# Fitting a nanobody to ribosomal protein uS5

How do you grip a surface where oily side chains sit right beside charged ones? Covering hydrocarbon is generally favorable, but taking water away from a charge has a cost unless the binder offers a partner in return. That is our problem on uS5, a protein of the bacterial small ribosomal subunit.

Here is the target: MSAINPSELDLQEETVIKINRTAKVTSRGKRFRFSALVAIGDAKGHIGIGLGKSNEVISAIQKGKDIARRNIVKIPVINGTVPHKIIGKHGASRVIIKPASPGTGIIAGGGVRAVMEQVGIHNVLTKRYGSKNSSNMVFATLNGLLNLKDAVAIANKRGIRIGEVFS

And here is our starting nanobody: QVQLAESGGGLVQPGGSLRLSCSASGGKSRIYAMGWYRQAPGKQRELVASIAMVGEPPTNYADSVKGRFTISRDNVEKRVYLEMNNLKPEDTAVYYCNALASSGNYWGQGTQVTVSS

Every structure and outcome here is computed, with nothing measured in an assay. We number residues sequentially along each chain, without an antibody scheme. A script chooses the edits, and each candidate is made from the best design so far, which we call the parent. Our first parent has no reliably predicted position on the target.

## 1. Candidate p.Asn105Gln

Were the binder to take on p.Asn105Gln, in CDR3, the predicted result would be a loss of binding. Glutamine carries the same amide one carbon farther out. Neither design can be placed with confidence, so contacts cannot explain the difference.

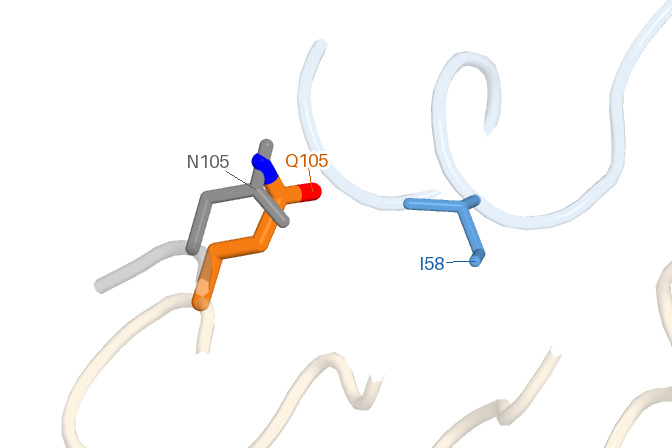
The p.Asn105Gln edit, with the old side chain in gray, the new one in orange and target Ile58 in blue. The close-ups each come from a single predicted structure, whose polar contacts are dashed; the text counts only contacts that most of the models share.

## 2. Candidate p.Ser50Gln, p.Ser102His, p.Asn105Gln

The binder is changed by p.Ser50Gln in CDR2, with p.Ser102His and p.Asn105Gln in CDR3. What follows is enhanced predicted binding, and we carry all three forward.

Now we have an interface to read. Binder Gln50 hydrogen-bonds to the backbone of target Val57 and rests against target Ile58. Binder His102 lies against the target's Glu13 and Glu14, hydrogen-bonding to the latter, while its backbone bonds to target Lys65. Binder Gln105 only grazes the target's Ile58 and Gln62. Longer polar side chains may reach partners that serine cannot, but we cannot yet divide the credit.

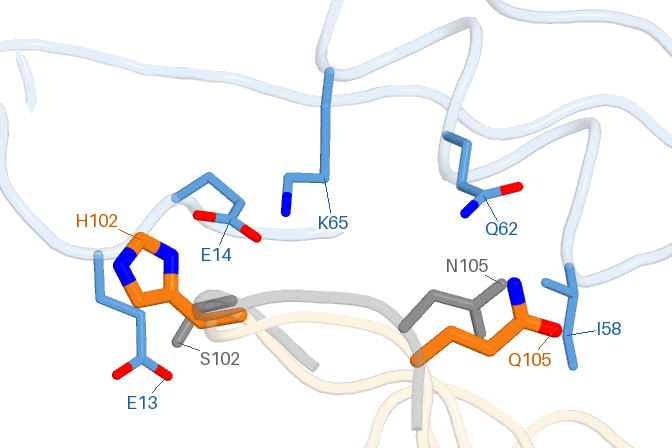
The p.Ser102His and p.Asn105Gln edits, with target Glu13, Glu14, Ile58, Gln62 and Lys65.

## 3. Candidate p.Tyr32Ser, p.Pro58Lys, p.Leu100Glu

Judged against the parent, the candidate with p.Tyr32Ser, p.Pro58Lys and p.Leu100Glu has a far looser predicted hold.

Consider what these residues do in the parent. Tyr32, in CDR1, hydrogen-bonds to target Glu14 and covers target Val16 and Ile61. Pro58, in CDR2, meets target Ile19 and Phe34. Leu100, in CDR3, sits against the target's helix at Ile58, Ile61 and Gln62. The candidate has no dependable placement, plausibly because it removes a ring and brings charges to oily patches.

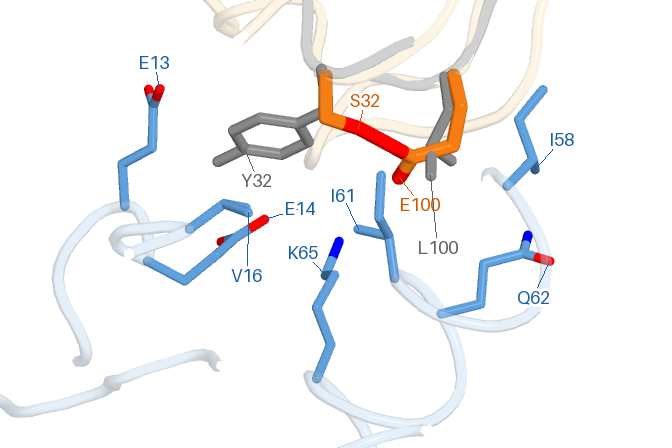
The p.Tyr32Ser and p.Leu100Glu edits, laid onto the parent's pose, with target residues including Glu14, Val16, Ile58 and Ile61.

## 4. Candidate p.Arg30Tyr, p.Tyr32Lys, p.Ala33Ile

If you make p.Arg30Tyr, p.Tyr32Lys and p.Ala33Ile, all in CDR1, predicted binding goes down sharply. In the parent, the backbone of Arg30 hydrogen-bonds to target Glu13, and Ala33 tucks against target Ile58. After the edits, the arrangement is uncertain. Isoleucine might crowd alanine's space, but with three edits at once we cannot assign blame.

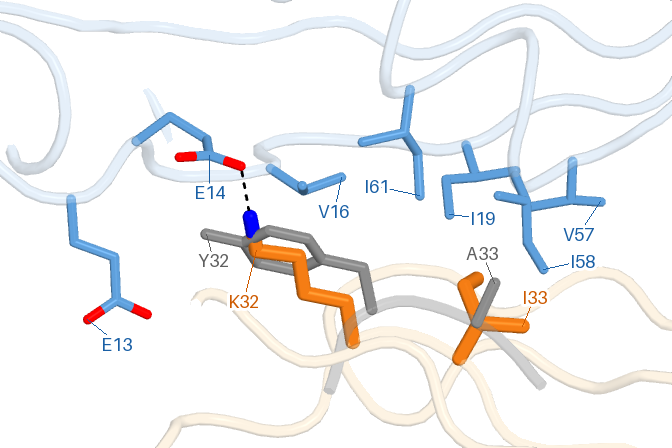
The p.Tyr32Lys and p.Ala33Ile edits, with target residues including Glu13, Glu14, Val16 and Ile58.

## 5. Candidate p.Ala52His, p.Pro58Arg, p.Ala101Lys

Were the binder to take on p.Ala52His, p.Pro58Arg and p.Ala101Lys, we would expect a large loss of binding. The parent's Ala52, in CDR2, just brushes target Ile19 and Val57, and its Ala101, in CDR3, skims target Lys65. Added bulk, a charge beside target Phe34, or repulsion between lysines could each explain why no convincing complex emerges.

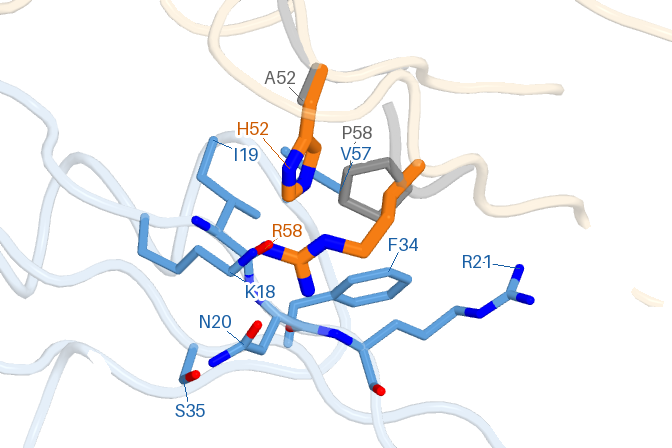
The p.Pro58Arg and p.Ala52His edits, laid onto the parent's pose, with target residues including Ile19, Arg21, Phe34 and Val57.

## 6. Candidate p.Ser29Ile, p.Tyr32Asn, p.Leu100Ile

The binder is changed by p.Ser29Ile, p.Tyr32Asn and p.Leu100Ile. What follows is impaired binding in the prediction. The parent's Ser29, in CDR1, hardly reaches target Glu13. Asparagine is shorter than tyrosine, and isoleucine branches earlier than leucine, so packing around target Ile61 may suffer. We have no trustworthy geometry to check that against.

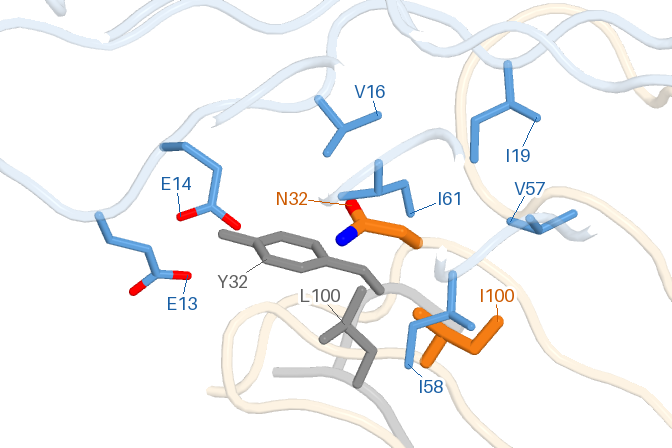
The p.Tyr32Asn and p.Leu100Ile edits, with target residues including Glu14, Val16, Ile58 and Ile61.

## 7. Candidate p.Gln50Met, p.Ala52Asp, p.Leu100Trp

Next to the parent, the candidate with p.Gln50Met, p.Ala52Asp and p.Leu100Trp has a much looser modelled grip. Its position is unresolved, and we have three suspects. Methionine lacks the amide that bonds to target Val57, aspartate brings charge near target Ile19, and tryptophan may be too large against the target's helix.

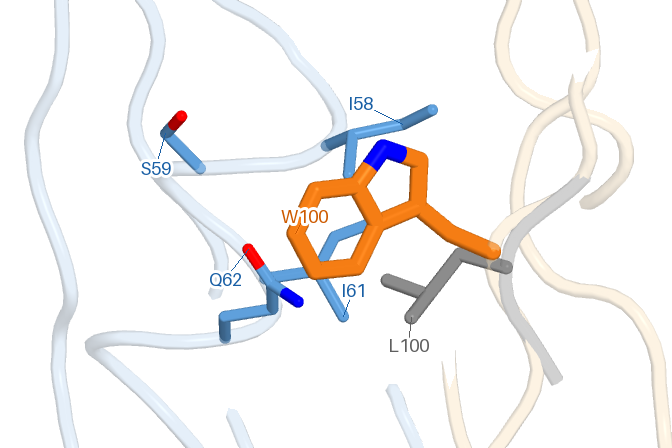
The p.Leu100Trp edit, laid onto the parent's pose, with target Ile58, Ser59, Ile61 and Gln62.

## 8. Candidate p.Leu100Phe

If you make p.Leu100Phe alone, computed binding goes down. Leucine's fit against target Ile58, Ile61 and Gln62 gives way to an ill-defined complex. Both side chains are hydrophobic, so we infer that shape matters, and that a flat ring suits this helix less well.

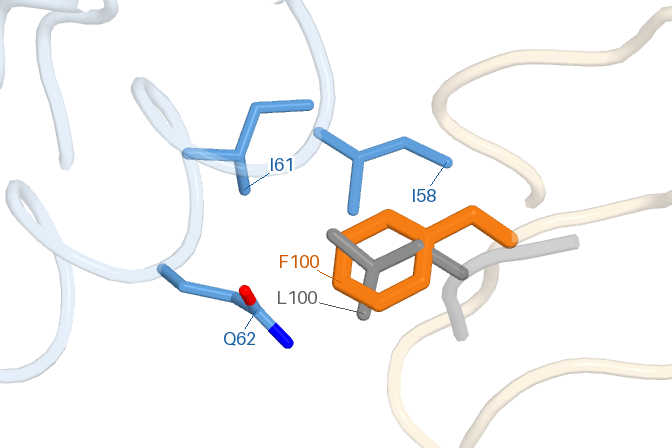
The p.Leu100Phe edit, with target Ile58, Ile61 and Gln62.

## 9. Candidate p.Gln50Ser

Were the binder to take on p.Gln50Ser, the predicted result would be weaker binding. This reversal isolates one of our earlier edits, and without it the binder has no settled position. Serine is probably too short to reach the backbone of target Val57 as glutamine does.

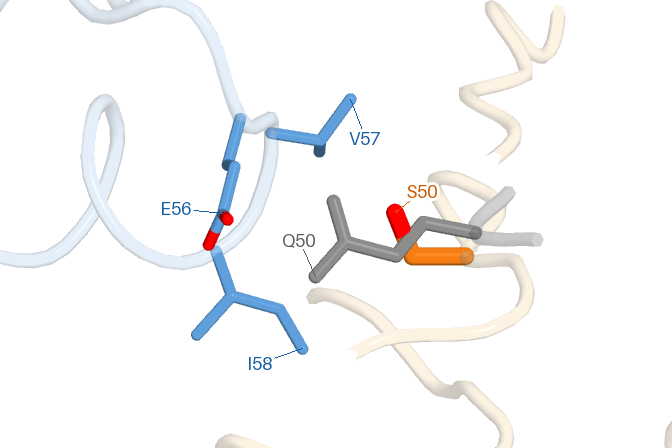
The p.Gln50Ser edit, with target Glu56, Val57 and Ile58.

## 10. Candidate p.Pro58Gly

The binder is changed by p.Pro58Gly, and what follows for predicted binding is severe impairment. We can no longer say where the binder sits. Glycine has no side chain to replace proline's ring against target Ile19 and Phe34, so lost nonpolar contact is a likely cause, perhaps along with a floppier loop.

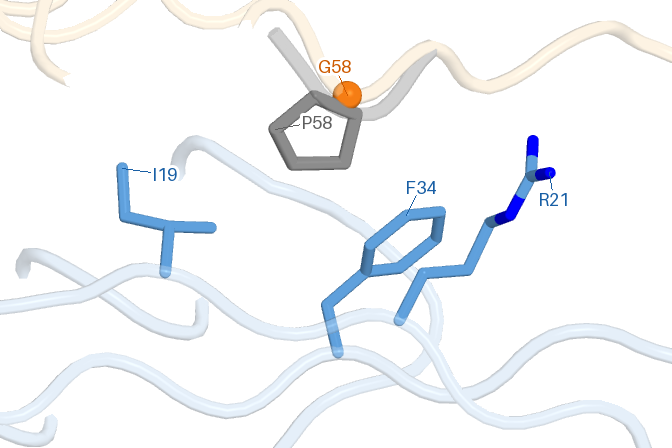
The p.Pro58Gly edit, laid onto the parent's pose, with target Ile19, Arg21 and Phe34.

## 11. Candidate p.Ala52Leu

Judged against the parent, the p.Ala52Leu candidate's predicted hold is far looser. Alanine's faint contact with target Ile19 and Val57 might look like an invitation to add hydrocarbon, yet leucine leaves the docking in doubt. Apparently a light touch need not mean spare room.

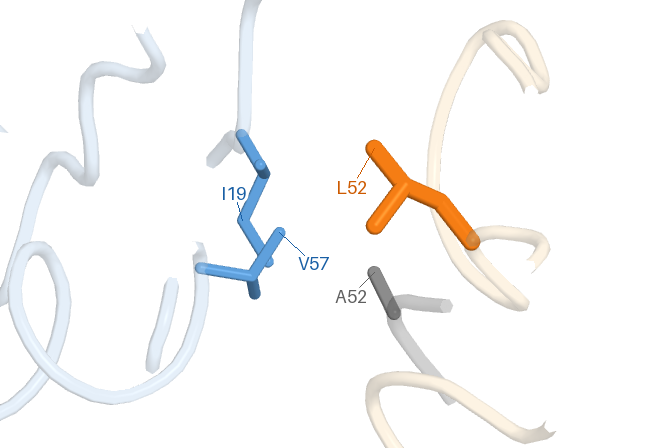
The p.Ala52Leu edit, with target Ile19 and Val57.

## 12. Candidate p.His102Asn

If you make p.His102Asn, expected binding falls steeply. Histidine engages target Glu13, Glu14 and Lys65, whereas asparagine yields no reliable interface. Since asparagine can also form hydrogen bonds, the ring's reach and packing surface may be what count.

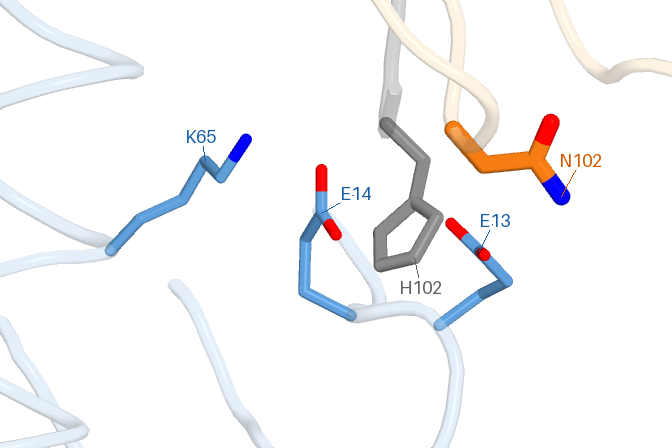
The p.His102Asn edit, with target Glu13, Glu14 and Lys65.

## 13. Candidate p.Tyr32Lys

Were the binder to take on p.Tyr32Lys alone, the predicted result would be a large improvement in binding. This becomes our parent.

Lysine gives up tyrosine's hydrogen bond to the side chain of target Glu14 but keeps the bond to its backbone. It still lies along target Glu14, Val16 and Ile61, and it adds packing and a salt bridge with target Glu13. A hydrocarbon stem with a positive tip seems well matched to an oily patch with an acidic edge. Recall that candidate 4 also carries this edit, so its companions there apparently mask the benefit.

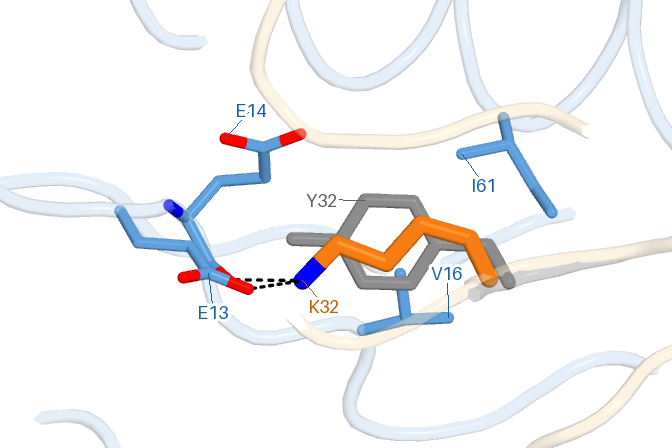
The p.Tyr32Lys edit, with target Glu13, Glu14, Val16 and Ile61.

## 14. Candidate p.Ala33Phe

The binder is changed by p.Ala33Phe. What follows is heavily impaired binding in the model. Alanine already meets target Ile58, and with phenylalanine no clear binding mode remains. The simplest reading is that the ring has nowhere to go.

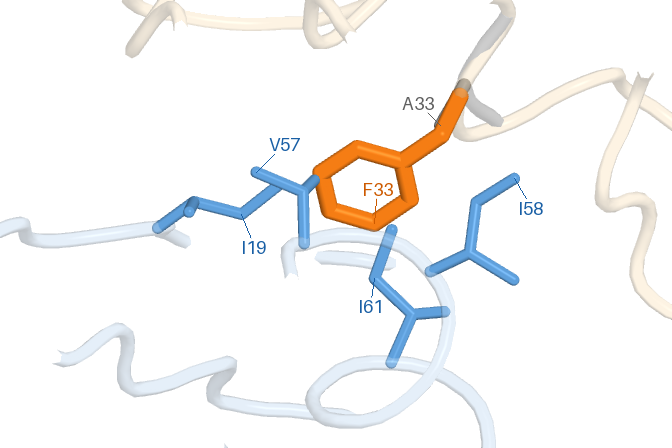
The p.Ala33Phe edit, laid onto the parent's pose, with target Ile19, Val57, Ile58 and Ile61.

## 15. Candidate p.Asn98Met

Compared with the parent, the candidate with p.Asn98Met, in CDR3, has a looser predicted hold. Methionine settles against target Ile58, which asparagine scarcely reaches, while binder Lys32 loses its packing against target Glu13. These contacts do not clearly explain the decline.

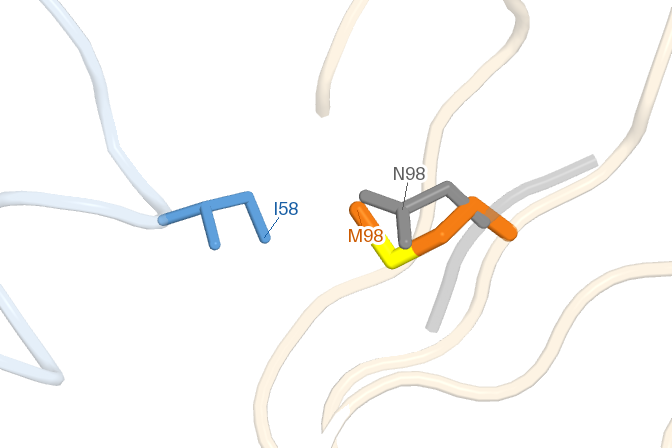
The p.Asn98Met edit, with target Ile58.

## 16. Candidate p.Gln105Ser

If you make p.Gln105Ser, predicted binding drops a long way. In the current parent, Gln105 leans on target Ile58 and hydrogen-bonds to target Gln62. Serine keeps no consistent contact, and a salt bridge between binder Asp63 and target Arg31 also disappears. Glutamine's reach seems valuable here, although candidate 1 suggests that its value depends on the surrounding interface.

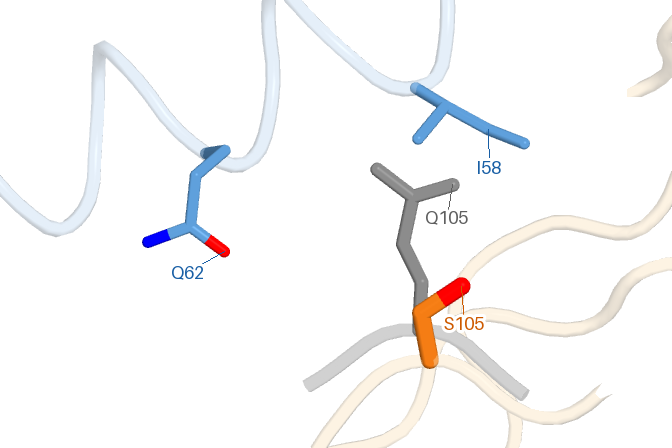
The p.Gln105Ser edit, with target Ile58 and Gln62.

## 17. Candidate p.Pro58Ile

Were the binder to take on p.Pro58Ile, the computed result would be much stronger binding, and we keep the edit. Isoleucine meets the same partners as proline, target Ile19 and Phe34, while binder Lys32 loses packing against target Glu13 but retains its salt bridge. The contacts alone do not explain the gain. A branched side chain may cover this nonpolar patch more fully.

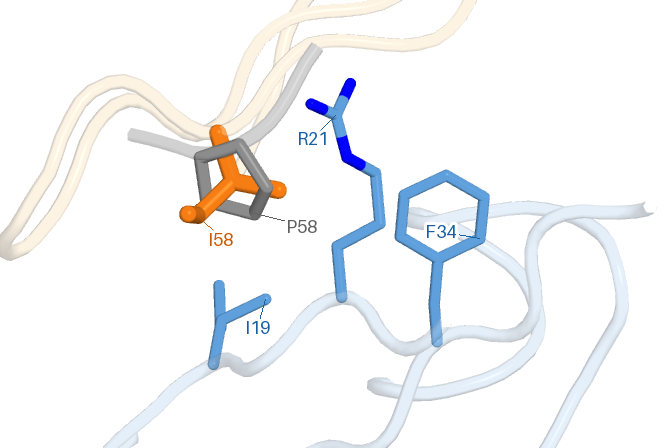
The p.Pro58Ile edit, with target Ile19, Arg21 and Phe34.

## What this target asks of a binder

Our best design is candidate 17, which carries p.Tyr32Lys, p.Ser50Gln, p.Pro58Ile, p.Ser102His and p.Asn105Gln. It is predicted to bind far better than the start, with a confidently modelled interface.

Here is its sequence: QVQLAESGGGLVQPGGSLRLSCSASGGKSRIKAMGWYRQAPGKQRELVAQIAMVGEPITNYADSVKGRFTISRDNVEKRVYLEMNNLKPEDTAVYYCNALAHSGQYWGQGTQVTVSS

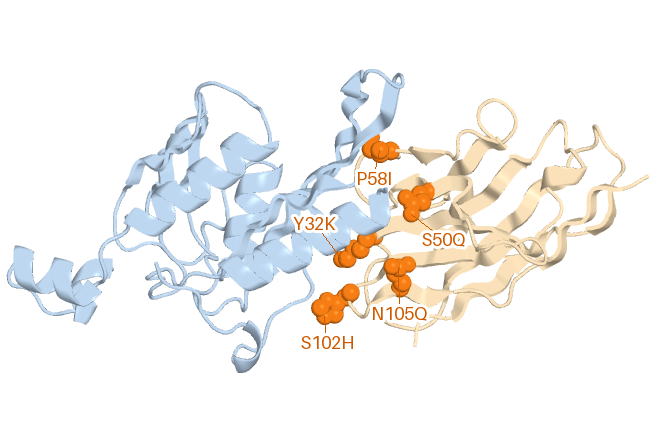
The whole final complex, with the target in pale blue, the binder in pale orange and the side chains that differ from the start as orange spheres.

So let's return to our mixed surface. On its oily parts, the predictions favor aliphatic side chains of a particular shape: isoleucine at binder position 58, against target Ile19 and Phe34, and leucine at binder position 100, against the target's helix.

On its polar parts, they favor side chains long enough to pack and bond at once. Binder Lys32 and His102 share the acidic edge at target Glu13 and Glu14. Binder Gln50 reaches the backbone of target Val57, and binder Gln105 reaches target Gln62. The framework makes contact too, with binder Tyr37 and Leu47 meeting target Glu56, though no candidate tests their importance.

Finally, the predictions favor keeping alanine at binder positions 33 and 52, and asparagine over methionine at 98. They argue against shortening the side chains at 50, 102 or 105, against glycine at 58, and against an aromatic ring at 100. Charges at 58 or 100 also look unpromising, although we see them only in combination with other edits.